# A nanobody against the helix and strand face of a RelE/StbE toxin

A glycine lies amid the charged side chains of a helix on this target, a bacterial type II toxin-antitoxin mRNA interferase of the RelE/StbE family. Having no side chain, it leaves a flat spot in a site that also takes in a neighbouring helix and a strand.

Target sequence: MPETWHAIVLRDPEKLLAKLPKDLRQRLGKAIDRLETDPHPPGSERLTGYDLYRLRVGDWRIIYRLEDDRLIVLVVEIGSRGGVYKSLAR

Starting nanobody (VHH): QLQLVESGGGLVQAGGSMRLSCAASGSIEFWPMGWHRQAPGKQRELVAAIEGDDTDYDDSVKGRFTISRDNTKNTVYLQMNSLKVEDTAVYYCARLTFANFSATYWGQGTQVTVSS

The predicted pose of the binder on its target:
């Protein structure tokens, strides 16, 4: 069994992350780093009714899917608290 | 998987200049990126890193090397000026973690040889 997961950030969240202020970008980046070693860290929870997880980072949320057979953490959306997440609207 | 391919290495005389390129198979804009080098008999060491607009350099190359990138081409560069024999090494491009700039993906490396 591989010891490390691989984080992939989809195009839309990647563009959002790249435009954030430096401090916030680095905080979210470190949170994503952590998912590669522990895809279920403190502050993460599975979203009821979806095959998705939400990790809380301050006022922000990282929405991700796990592909267990490939050990992939797929970041599908990044948003602020109380925002409408496109990945959940479908 | 992300693939990194270095190019631009070769033989150069001391005092000369050389520019290395690293082509990425996917987007690198969000991620910290770096150049490492490994001289014969030594451990691989980070010599330059870039994250967003911020750059950082090992003291041995400050003022002589410049890391940059072109996000539209998914390419990272290392401009090396005032080269010394001590700069002789295999140079590796890497994608780095945010926490401590550990390399998570490596290129295959390109040889740089500085002759006196």
């Amino acid at each position: 069994m591989p010891e490390t997961w691989h984080a992939i950030v989809l195009r839309d969240p990647e563009k959002l992350l790249a435009k954030l202020p430096k401090d916030l970008r680095q905080r979210l980046g470190k949170a994503i780093d952590r998912l590669e070693t522990d895809p279920h860290p403190p502050g993460s929870e599975r979203l009821t009714g979806y095959d998705l997880y939400r990790l809380r980072v301050g006022d922000w949320r990282i929405i991700y899917r796990l592909e267990d057979d490939r050990l992939i953490v797929l970041v599908v959306e990044i948003g602020s608290r109380g925002g409408v997440y496109k990945s959940l609207a479908r | 998987q992300l693939q990194l391919v270095e190019s631009g290495g070769g033989l150069v005389q001391a005092g000369g200049s050389m520019r290395l390129s690293c082509a990425a198979s996917g987007s690198i804009e969000f991620w910290p990126m770096g150049w490492h080098r490994q001289a014969p008999g030594k451990q691989r060491e980070l010599v330059a890193a870039i994250e967003g607009d911020d750059t950082d350099y090992d003291d041995s190359v400050k003022g002589r090397f410049t890391i940059s990138r072109d996000n539209t081409k998914n390419t990272v560069y290392l401009q090396m000026n005032s080269l010394k024999v001590e700069d002789t090494a295999v140079y590796y491009c890497a994608r780095l973690t945010f926490a401590n700039f550990s390399a998570t993906y490596w290129g295959q490396g390109t040889q740089v040889t500085v002759s006196s």

Every structure here is computed, and every verdict on binding comes from a prediction rather than a measurement. Numbering is sequential along each chain and follows no antibody scheme. Each step changes the baseline, meaning the best binder so far.

## CDR3 at the edge of the site

Introduce Ala99Gln and Thr104Lys in CDR3, and what you get is an improvement in predicted binding. Gln99 keeps the backbone hydrogen bond that alanine makes to target Asp33. Where Thr104 only grazes target Glu36, Lys104 lies against it, forms a salt bridge and also hydrogen bonds to the backbone of target Trp5. Binder Glu29 and Phe30 give up some packing. Neither change can be credited alone, and both enter the baseline.

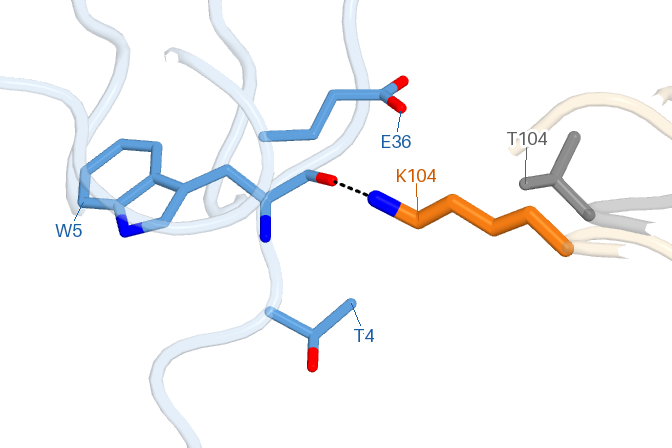
Thr104Lys beside target Thr4, Trp5 and Glu36, with the old side chain gray, the new one orange and target residues blue. These views use one predicted model apiece and draw its polar contacts as dashes; the text counts only contacts that most of the models share.

## CDR1, CDR2 and the polar rim

For the variant with Glu29Ile and Asp53Gly, the modelled strength of binding grows. In CDR1, Glu29 holds a negative charge close to target Glu14, and isoleucine keeps the packing without that charge. Position 53 in CDR2 has no lasting target contact in either form. Relief of repulsion is a plausible reason, though the glycine may also contribute. Both changes carry forward.

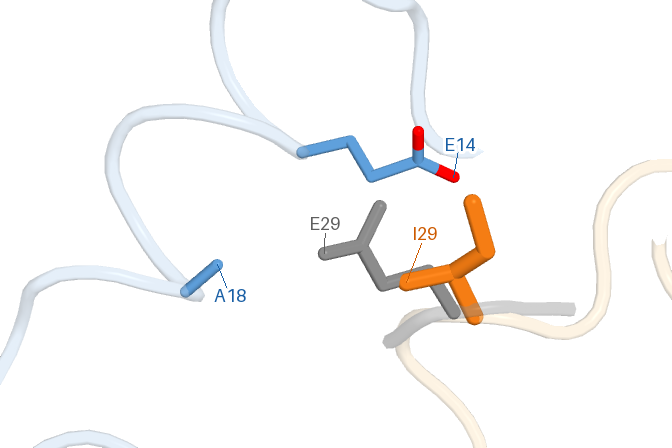
Glu29Ile near target Glu14 and Ala18.

The predicted affinity conferred by Asp54Gln roughly equals that of the baseline. This CDR2 residue still rests against target Lys22, with a hydrogen bond replacing the salt bridge. A neutral polar partner seems to serve the lysine about as well as an acid. Asp54 stays.

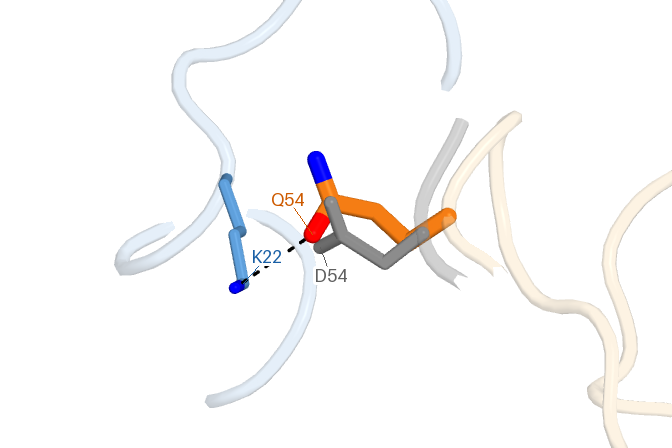
Asp54Gln beside target Lys22.

Introduce Ser27Gln in CDR1, and computed binding improves. Serine hydrogen bonds to target Glu14, whereas the longer glutamine reaches the target strand, lying against Val9 and hydrogen bonding to its backbone. Binder Trp31 also gains packing with target Glu36. A strand backbone may make a steadier partner than a flexible glutamate. Gln27 joins the baseline.

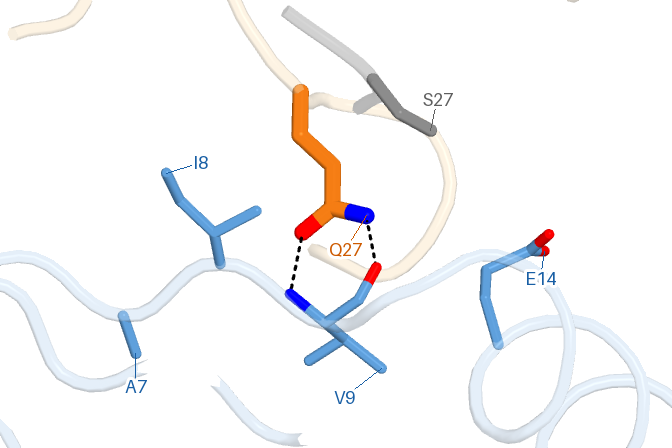
Ser27Gln with target Ala7, Ile8, Val9 and Glu14.

## The aromatic residues and their surroundings

For the variant with Trp31Tyr and Thr97Val, predicted binding strength shrinks sharply. Trp31 in CDR1 spans target Ala7, Ile32 and Glu36, while the smaller tyrosine only skims Ala7, Val9 and Ile32. CDR3 position 97 hardly meets target Asp33 either way. Other CDR1 contacts rearrange, and binder Arg95 loses its salt bridge to target Glu36. The missing indole is the likelier cause, though it is not isolated here. Neither change is kept.

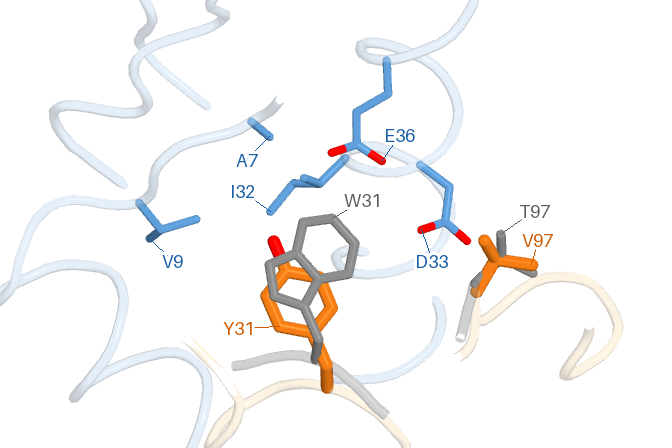
Trp31Tyr and Thr97Val with target Ala7, Val9, Ile32, Asp33 and Glu36.

The modelled affinity conferred by Gln27His with Gly53Glu trails far behind that of the baseline. Histidine gives up the glutamine's hydrogen bond and packing at target Val9, and merely brushes target Arg11 and Glu14. Binder Trp31 comes away from target Glu36, while Glu53, like the glycine, finds no stable partner. Losing the link to the strand may explain the drop, but a cost from the added acid remains possible. The baseline stands.

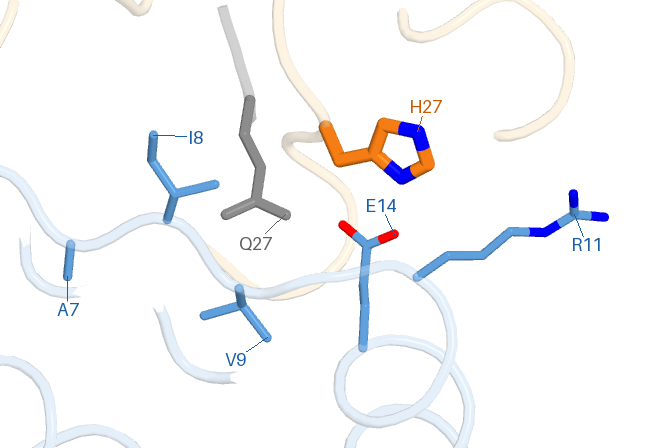
Gln27His near target Val9, Arg11 and Glu14.

Introduce Phe98Asn in CDR3, and the result is a steep decline in predicted binding. Phe98 covers target Gln26, Gly29, Lys30 and Asp33, and its backbone hydrogen bonds to Asp33. The asparagine variant cannot be placed reliably, so its contacts are unknown. A small polar group is probably a poor substitute for a ring lying over the helix glycine. Phe98 remains.

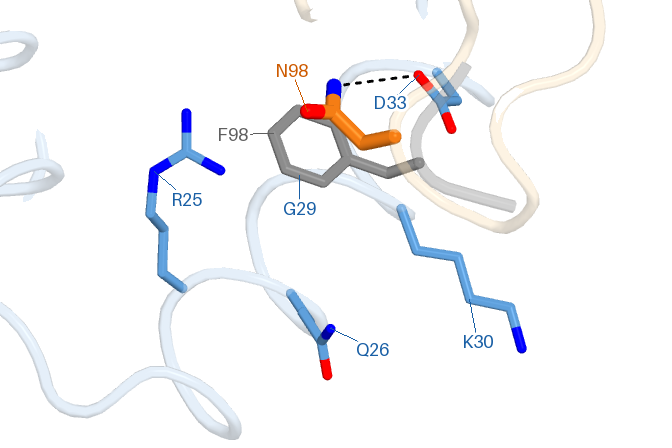
Phe98Asn with target Gln26, Gly29, Lys30 and Asp33.

For the variant with Gly52Arg and Arg95Asp, computed binding weakens greatly. Gly52 in CDR2 scarcely reaches target Arg25. Arginine there forms a salt bridge to target Glu14 and presses on Ala18 and Arg25, bringing like charges together. In CDR3, Asp95 loses the arginine's salt bridge to target Glu36. The binder shifts, and its Gln27, Trp31 and Glu51 lose contacts. Either change could be responsible, and both are dropped.

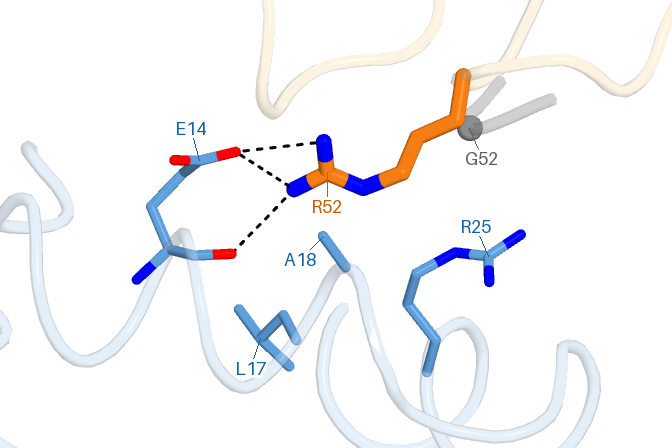
Gly52Arg among target Glu14, Leu17, Ala18 and Arg25.

The expected affinity with Phe30Leu falls far short of the baseline's. Phe30 in CDR1 nestles among target Val9, Leu17, Gly29 and Ile32. Leucine keeps Val9 and Leu17 and adds target Glu14, but no longer reaches Gly29 or Ile32. Binder Ile29, Trp31 and Lys104 also lose contacts. The pocket appears to need the ring's reach as well as its hydrophobicity, and Phe30 is retained.

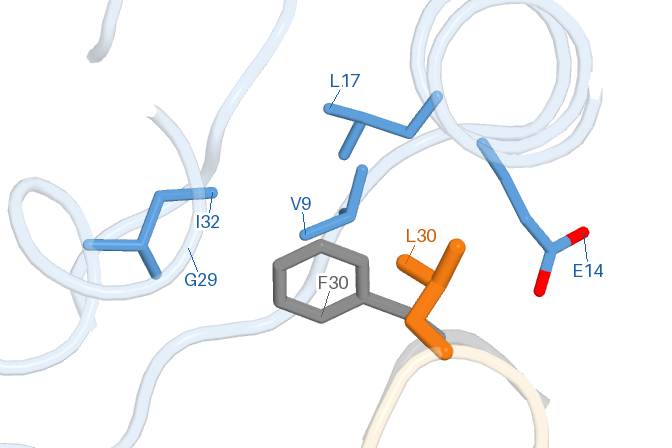
Phe30Leu among target Val9, Glu14, Leu17, Gly29 and Ile32.

## The base of CDR3

Introduce Lys104Thr, restoring the starting residue, and there is no real shift in predicted binding. Threonine forfeits the hydrogen bonds to target Thr4 and Trp5 and the salt bridge to Glu36, while binder Thr97 settles against target Asp33. Despite their appearance in the first step, the lysine's contacts seem to add little in this background. Lys104 stays, since the reversal brings no gain.

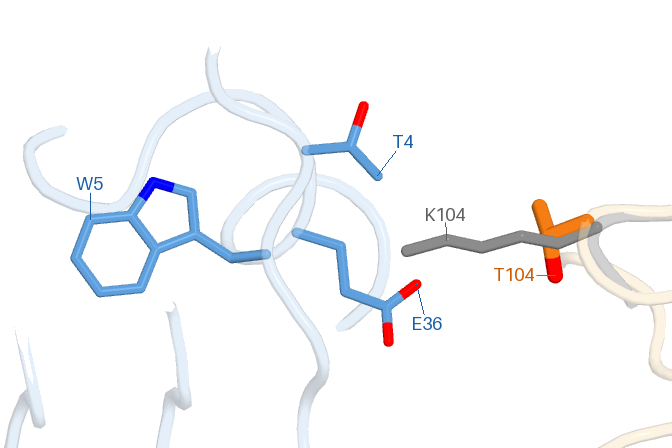
Lys104Thr beside target Thr4, Trp5 and Glu36.

For the Arg95Gly variant, modelled binding strength shrinks drastically. The salt bridge from position 95 to target Glu36 disappears. Farther away, binder Asp54 loses its bridge to target Lys22, binder Phe98 leaves target Gln26, and binder Lys104 releases target Thr4. Arginine may both pair with the acid and brace the loop, which a flexible glycine would not. The change is discarded.

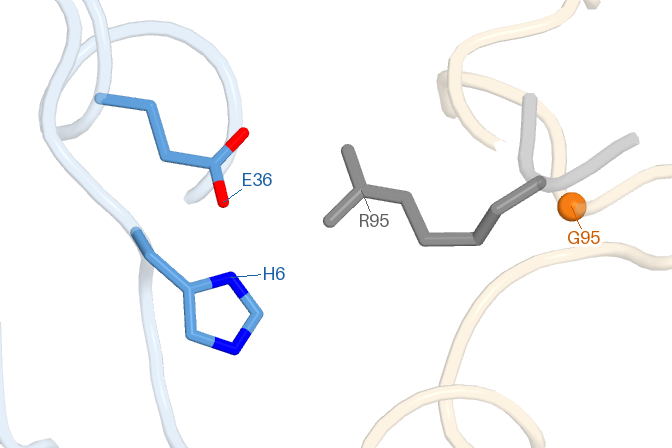
Arg95Gly with target His6 and Glu36.

The predicted affinity conferred by Ile29Pro with Tyr105Phe trails that of the baseline. Proline retains only a trace of the isoleucine's packing against target Glu14. Tyr105 in CDR3 leans on target His6 and hydrogen bonds to it, whereas phenylalanine, lacking the hydroxyl, makes only glancing contact. Either loss could matter, and neither change is adopted.

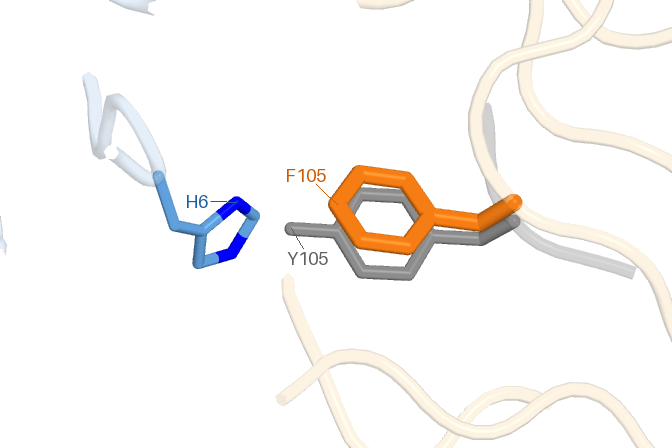
Tyr105Phe beside target His6.

## The loops over the helix face

Introduce Phe98Trp, and computed binding stays about level. Tryptophan covers the same stretch of target helix, keeps the backbone hydrogen bond to Asp33 and extends to Arg25. Meanwhile, binder Glu51 loses its hydrogen bond to target Gln26. The surface seems to accept a larger ring without rewarding it, and the baseline keeps Phe98.

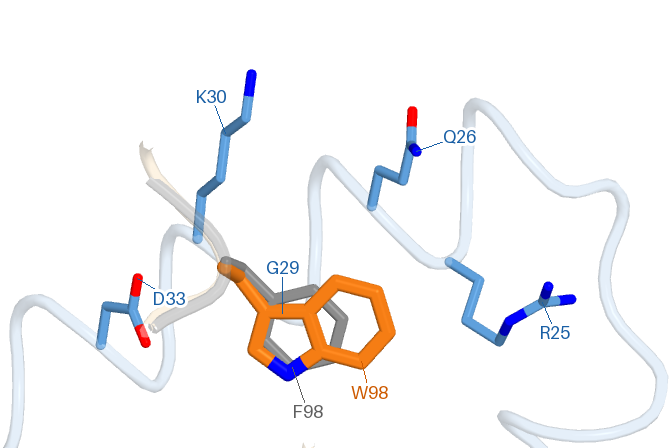
Phe98Trp with target Arg25, Gln26, Gly29, Lys30 and Asp33.

For the variant with Asp54Glu and Phe98Asp, predicted binding strength falls steeply. In the baseline, Asp54 pairs with target Lys22 and Arg25 while Phe98 covers the helix, but the variant has no trustworthy placement to compare. Trading the ring for an acid near target Asp33 is a likely cause, in line with the asparagine result, although Glu54 may share the blame. Both are set aside.

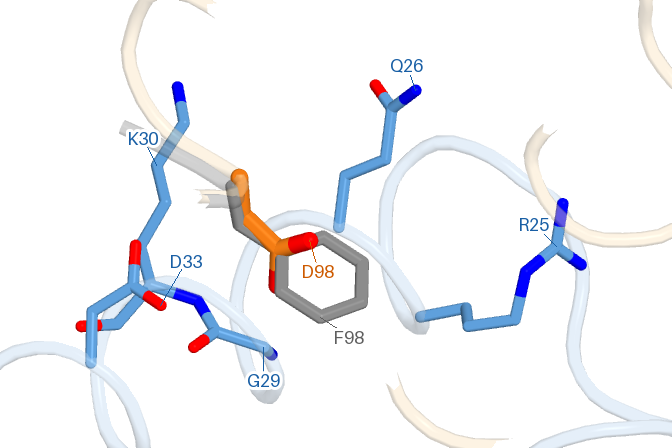
Phe98Asp, laid onto the earlier design's pose, with target Gln26, Gly29, Lys30 and Asp33.

The modelled affinity conferred by Phe30Pro with Phe98Tyr is below the baseline's. Proline holds target Val9 and Leu17 but misses Gly29 and Ile32. Tyrosine keeps most of the Phe98 contacts, losing only the packing against target Asp33. Binder Trp31 moves from target Ile32 and Glu36 toward Val9. An underfilled pocket may be the cost, though the contacts do not explain why the decline is milder than with Phe30Leu. The baseline is unchanged.

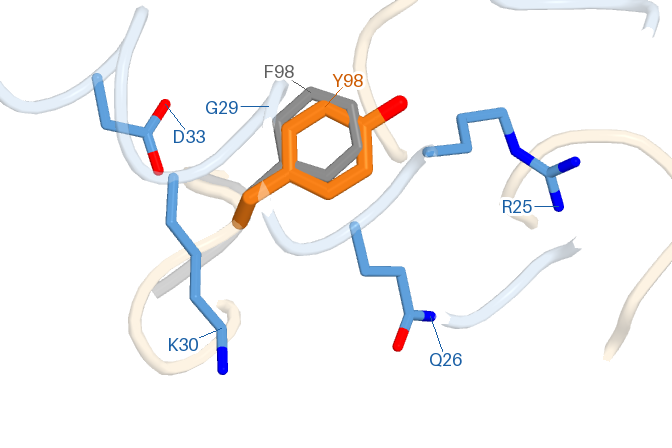
Phe98Tyr with target Gln26, Gly29, Lys30 and Asp33.

Introduce Trp31Ile, and what you get is a large decline in predicted binding. The indole that spans target Ala7, Ile32 and Glu36 is gone, and no dependable binding position emerges. Together with the tyrosine variant, this suggests that bridging the strand and helix takes a broad, flat side chain. Trp31 stays.

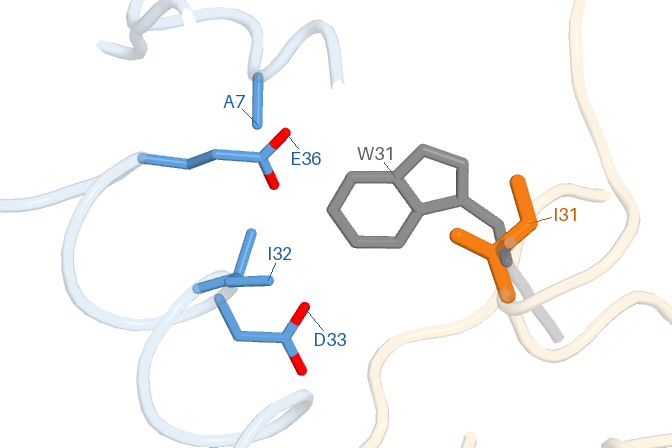
Trp31Ile with target Ala7, Ile32, Asp33 and Glu36.

For the variant with Phe30Leu and Thr97Tyr, the expected strength of binding shrinks. Leucine again misses target Gly29 and Ile32, and binder Gln27, Ile29 and Trp31 lose packing. Tyr97 rests against target Asp33, which threonine only grazes. The decline is smaller than with Phe30Leu alone, so the tyrosine may offset part of the loss. Neither change carries forward.

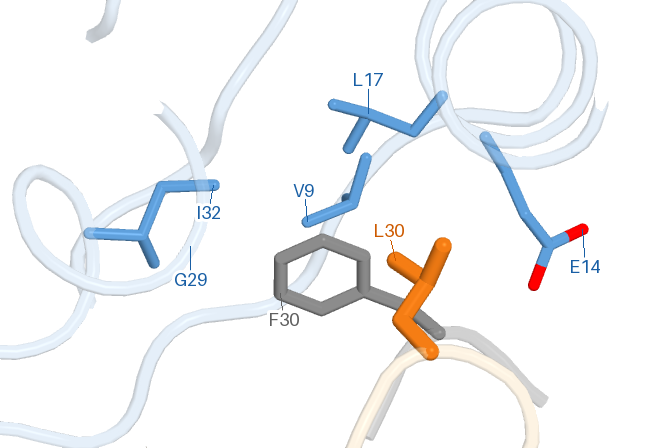
Phe30Leu with target Val9, Glu14, Leu17, Gly29 and Ile32.

## The whole interface

The best design carries Ser27Gln, Glu29Ile, Asp53Gly, Ala99Gln and Thr104Lys. It is predicted to bind far better than the starting nanobody, and its interface is modelled with confidence.

Final nanobody: QLQLVESGGGLVQAGGSMRLSCAASGQIIFWPMGWHRQAPGKQRELVAAIEGGDTDYDDSVKGRFTISRDNTKNTVYLQMNSLKVEDTAVYYCARLTFQNFSAKYWGQGTQVTVSS

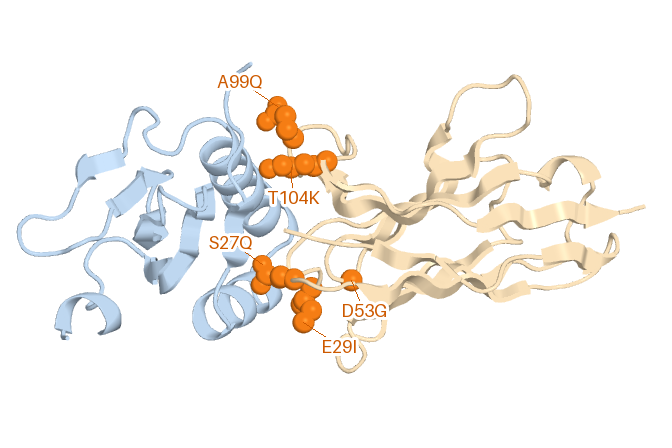
The final complex, with the target pale blue, the binder pale orange and side chains that differ from the start as orange spheres.

The predictions favor an aromatic core on the binder: Phe30 reaching across target Val9, Leu17, Gly29 and Ile32, Trp31 spanning strand and helix, and phenylalanine or tryptophan at position 98 over target Gly29. Around that core they favor Arg95 paired with target Glu36 and Gln27 bonded to the backbone of target Val9. Paired changes give weaker support to isoleucine at binder position 29 and tyrosine at 105. Binder positions 54 and 104 are more forgiving, accepting glutamine and threonine respectively in place of a salt bridge. The predictions argue against smaller side chains at binder positions 30, 31 and 98, against removing Arg95 and, more tentatively, against placing like charges beside target Glu14 or Arg25.